Researcher: The target is a cupin type-2 domain-containing protein, and the site spans several of its strands and neighbouring loops.

Target sequence: MDKGFSKDLSELMQFPTEGIFSTVLAKDEGYNYTLMCLAAGTNIDEHTSTKTGVVQVLKGKGIFRLFDKDIEMKEGTFIFMPANAPHSLHADEDLAILLCLTK

Starting minibinder, 91 residues: QELFRILVVPPDLSIEERLEAIREVLDDPEVIERARRILEAAKRKGVPIYLILILRYSEDDPENLKVWDWLNVPADTSKEEAEEQAEDLVR

Modeller: Every structure and binding effect here is computed rather than measured. The binder's strand 3 pairs backbone to backbone with target I20 and S22. Its helix 2 lies along the target loop around E18, and helix 3 reaches target V24, K27 and N32.

Researcher: Binder E81, in helix 3, only grazes target V24 and K27. Does E81D improve recognition?

Modeller: Yes, predicted recognition improves. D81 packs against target K27 and forms a salt bridge with it, so the shorter side chain probably places its charge better. This variant becomes the template, the best design so far, on which changes are made and judged.

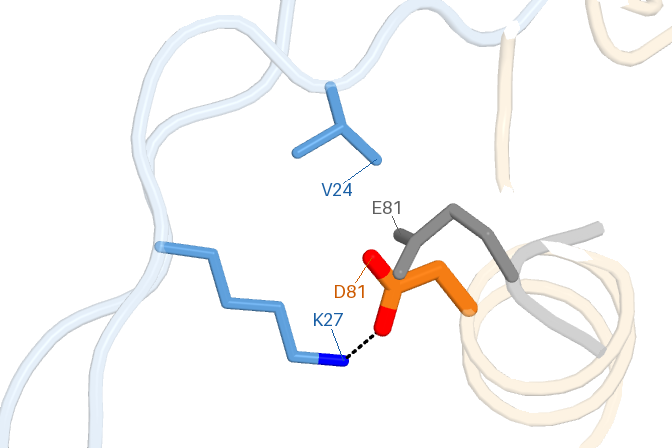
E81D beside target V24 and K27, with the old side chain gray, the new one orange and target residues blue. Only one of the repeated predictions is pictured each time, with dashes for its possible hydrogen bonds; the discussion ignores those that don't recur across predictions.

Researcher: In helix 2, R34 forms a salt bridge with target E18, while I38 brushes T17 and E18. Are R34H and I38T together worth it?

Modeller: Probably not; binding is predicted to fall sharply. H34 touches E18 without the bridge, and T38 makes no lasting contact. Losing the charge pair may matter, as may threonine's poor fit in helices, but neither change is isolated.

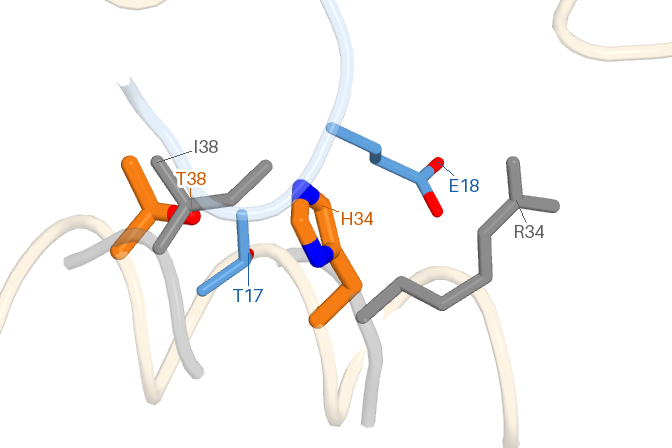
R34H and I38T with target T17 and E18.

Researcher: Binder D81 pairs with target K27. Does the D81Y variant hold on as well as the template?

Modeller: No, it is predicted to hold on far less well. Tyrosine rests on target V24 and gives up the salt bridge. This position seems to favor a short acid over a bulky ring.

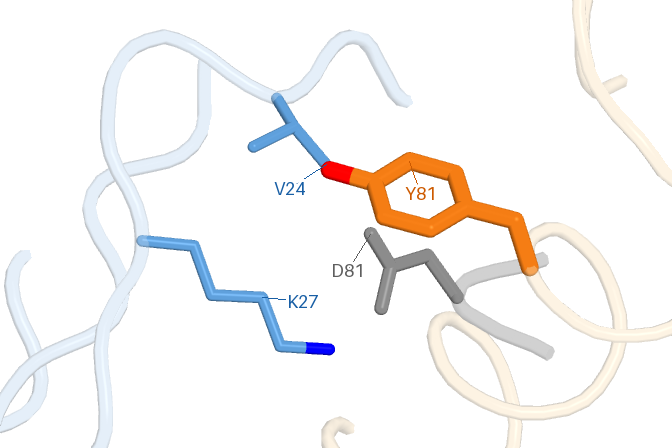
D81Y with target V24 and K27.

Researcher: In strand 3, W70 packs against and hydrogen-bonds to target E18, and pairs with I20's backbone; V73 skims target S22. With W70M and V73Q, would the binder hold more firmly?

Modeller: No, much less firmly in the prediction, which finds no reliable bound arrangement. Removing both an aromatic ring and a strand-favoring valine may unsettle the pairing strand, though their effects cannot be separated.

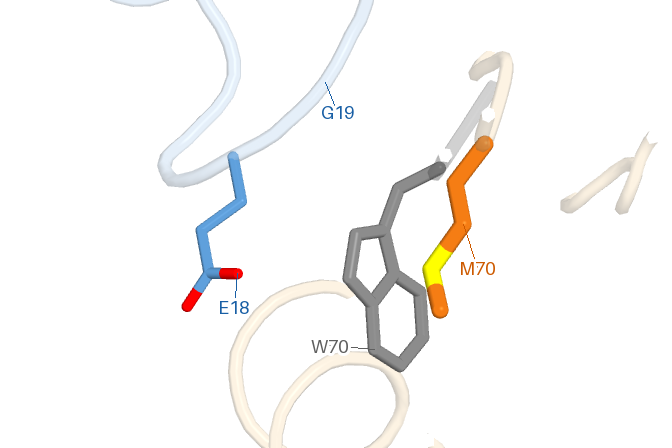
W70M with target E18 and G19.

Researcher: Binder I38 lies at the edge of target T17 and E18. Does I38E give the target a stronger partner?

Modeller: No, a weaker one is predicted. E38 touches target P16 and hydrogen-bonds to T17, but binder W70 loses its E18 contacts and N72 loses one bond to I20. The new loop contacts may come at the strand's expense.

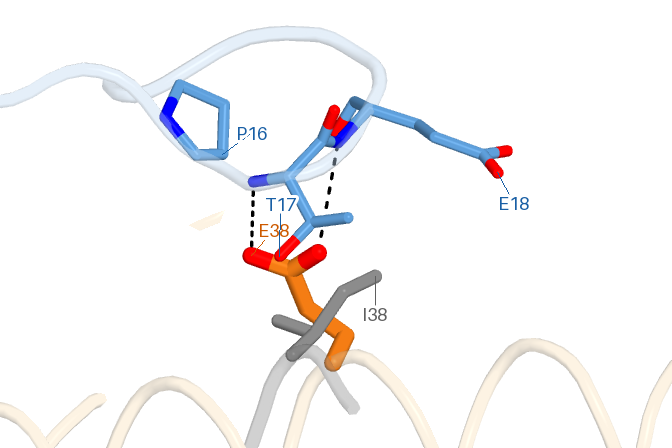
I38E with target P16, T17 and E18.

Researcher: A41, also in helix 2, scarcely reaches target T17. Does A41E improve recognition?

Modeller: No, predicted recognition is about the same. E41 hydrogen-bonds to T17's side chain and backbone, while binder I49 loses target F21 and W70 loses E18. Gains and losses may cancel, and the template stays.

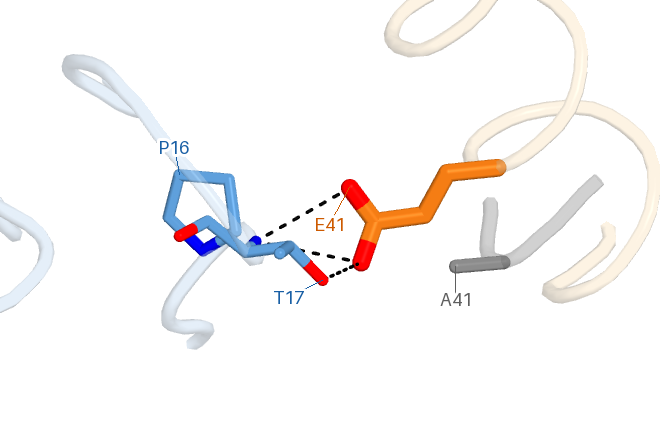
A41E with target P16 and T17.

Researcher: K45, in helix 2, hydrogen-bonds to the backbone of target F15. Is K45M worth making?

Modeller: Probably not; a large drop in binding is predicted, with no dependable placement on the target. Methionine lacks lysine's charge and donor group, but without a trustworthy structure the cause is uncertain.

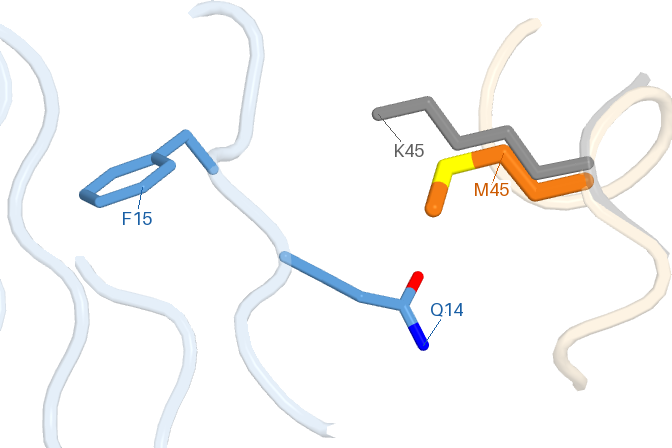
K45M, laid onto the earlier design's pose, with target Q14 and F15.

Researcher: In helix 3, Q85 hydrogen-bonds to target S22 and N32 and rests on V24, while D88 grazes N32 and H47. Does a variant with Q85R and D88E hold on as well?

Modeller: No, its modelled hold is far weaker. R85 keeps S22 and V24 but loses N32, E88 remains marginal, and binder K45 loses its F15 bond. The longer side chains may fit poorly, though either could be responsible.

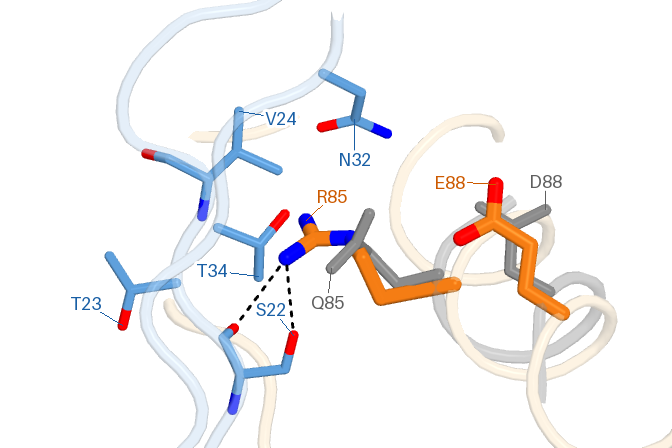
Q85R and D88E with target S22, T23, V24, N32 and T34.

Researcher: In strand 3, W68 packs against and hydrogen-bonds to target D45, and W70 engages E18 and I20. Would W68H with W70D make the hold firmer?

Modeller: No, it is expected to be less firm. Both new residues make only glancing contact, and position 70 loses its backbone pairing with I20. Smaller side chains probably cover less surface, and D70 may repel target E18.

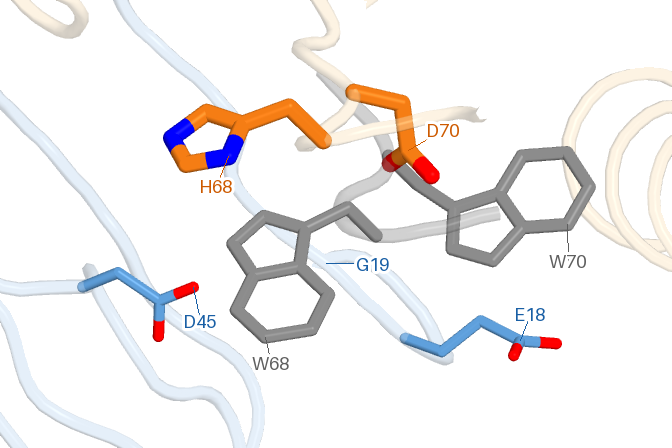
W68H and W70D with target E18, G19 and D45.

Researcher: L71, on the same strand, sits against target I20. Does L71F make a stronger partner?

Modeller: No, a far weaker one is predicted, and no convincing complex emerges. The rigid ring may be too large for the space leucine fills.

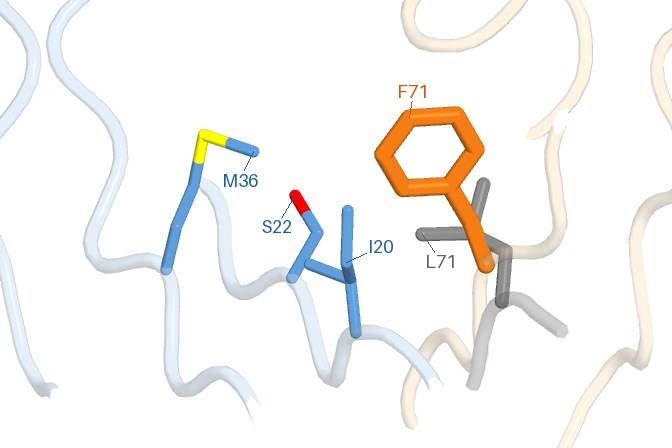
L71F with target I20, S22 and M36.

Researcher: Binder A41 hardly meets target T17, and D88 hardly meets N32 and H47. Does combining A41E with D88N improve recognition?

Modeller: Yes, computed recognition improves, and both changes enter the template. E41 bonds to T17, while N88 hydrogen-bonds to target K51 and packs against L101. Since A41E alone is neutral, D88N appears to tip the balance, alone or in partnership. The gain comes despite losing binder K45's bond to F15, so that bond alone is unlikely to explain K45M.

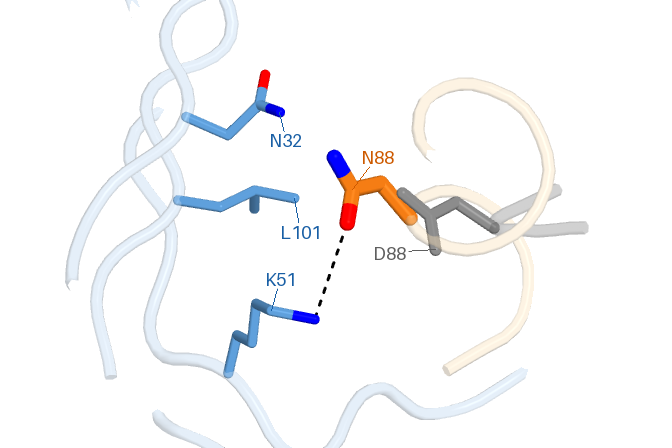
D88N with target N32, K51 and L101.

Researcher: D69, in strand 3, lightly touches target I20, N43 and I44. Is D69L worth it?

Modeller: Probably, yes. A gain in binding is predicted. L69 packs against I44, and binder W68, W70 and N72 gain hydrogen bonds to the target's backbone. Replacing a charge beside isoleucines with a hydrophobic group likely seats the strand better. D69L joins the template.

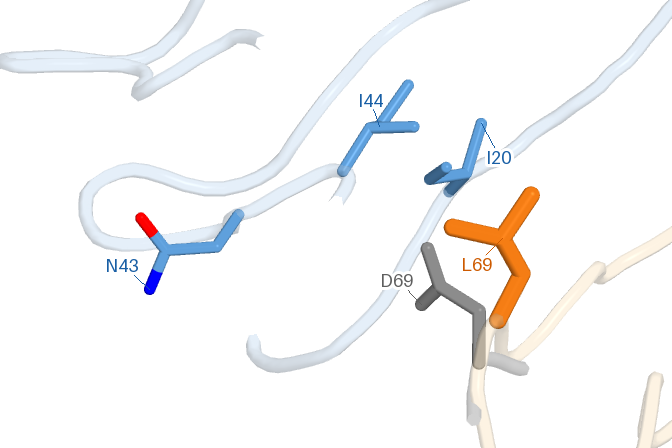
D69L with target I20, N43 and I44.

Researcher: R37, in helix 2, has a salt bridge to target E18. Does the R37H variant hold on as well?

Modeller: Yes, about as well, by prediction. H37 rests on target T17, and binder E41 loses its bonds there. W70 regains contact with target E18, perhaps compensating. The template keeps R37.

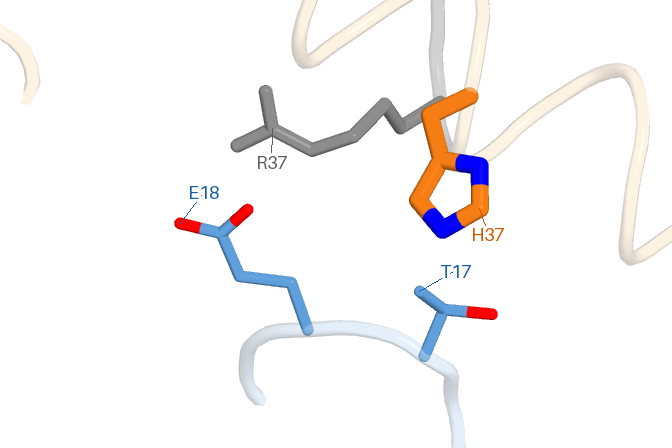
R37H with target T17 and E18.

Researcher: In this template, binder N88 only brushes target N32, K51 and L101. Would N88L hold more firmly?

Modeller: No, the expected hold is about as firm. Leucine packs against L101, while binder R56 and W68 exchange backbone bonds for contacts with target D45's side chain. That looks like an even trade, and N88 stays.

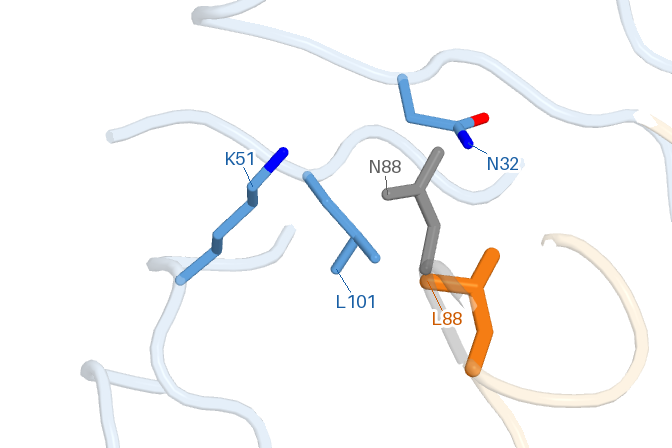
N88L with target N32, K51 and L101.

Researcher: A42, in helix 2, has no persistent target contact. Does A42V make a stronger partner?

Modeller: No, a weaker one is computed. V42 makes no lasting contact either, and neighbouring E41 loses part of its hold on target T17. Branched valine may disturb the helix or its packing.

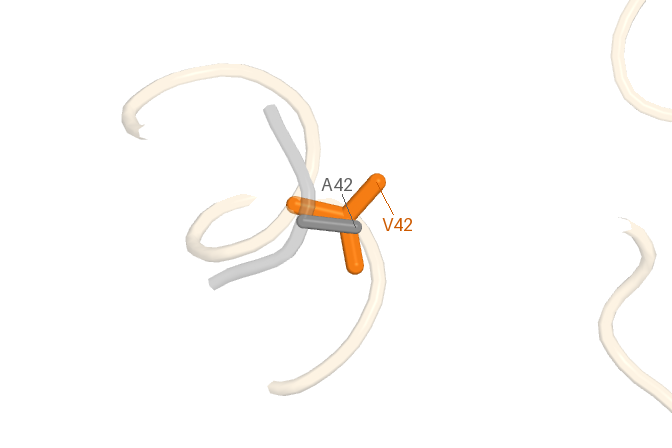
A42V, with no target residue close enough to be drawn.

Researcher: Back at binder N88, loosely beside target N32, K51 and L101, does N88Q improve recognition?

Modeller: No, modelled recognition is essentially unaffected. Q88 hydrogen-bonds to target N32, T34 and K51 and packs against L101. These added contacts do not explain the flat outcome, and the template is unchanged.

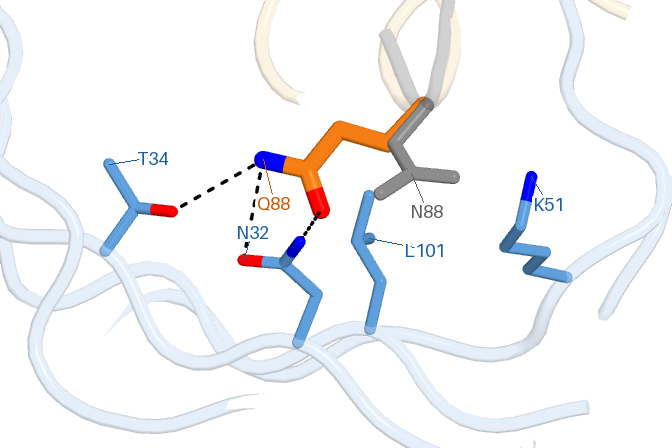
N88Q with target N32, T34, K51 and L101.

Researcher: R91, at the binder's C-terminus, makes backbone hydrogen bonds with target S49 and T50. Is R91G worth it?

Modeller: Not for binding; no real difference is expected. Glycine still bonds to T50 through its backbone, suggesting that the arginine side chain contributes little. The template keeps R91.

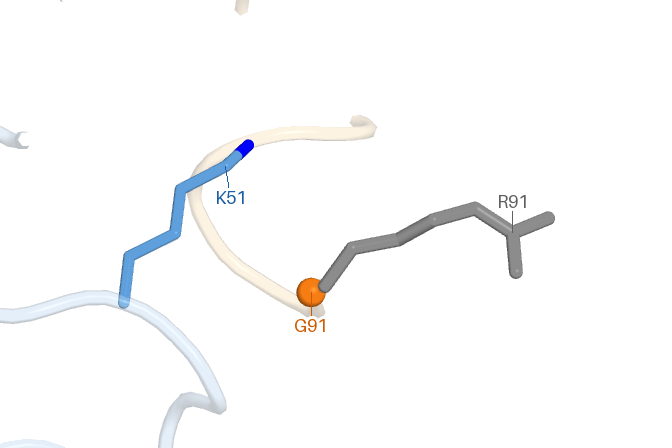
R91G with target K51.

Researcher: Which design is best overall?

Modeller: The template carrying A41E, D69L, E81D and D88N. It is predicted to bind far better than the start, with a confidently modelled interface.

Final sequence: QELFRILVVPPDLSIEERLEAIREVLDDPEVIERARRILEEAKRKGVPIYLILILRYSEDDPENLKVWLWLNVPADTSKEDAEEQAENLVR

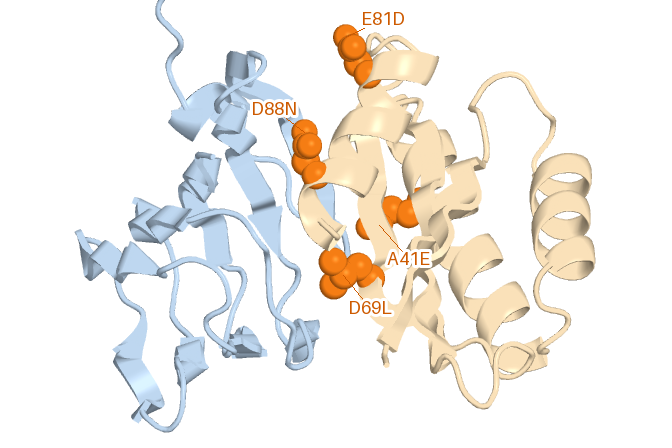
The whole final complex, with the target pale blue, the binder pale orange and side chains that differ from the start as orange spheres.

Researcher: What does this target want from a binder?

Modeller: The predictions favor a strand paired with target I20 and S22 through binder W70 and N72. Around it, they favor hydrophobic packing: W68 and L69 on target I44, L71 on I20, and V47 and P74 on F21.

The helices supply polar partners: arginine at 34 for target E18, a short acid at 81 for K27, and glutamine at 85 for S22. Glutamate at 41, facing target T17, is favored together with an uncharged residue at 88, where asparagine, leucine and glutamine fare alike. Binder position 37 tolerates histidine, and 91 glycine.

The predictions disfavor aromatic rings at binder positions 71 and 81, glutamate at 38, valine at 42, methionine at 45, and the paired changes that remove R34, W70 or Q85. Extra hydrogen bonds alone do not ensure better predicted binding.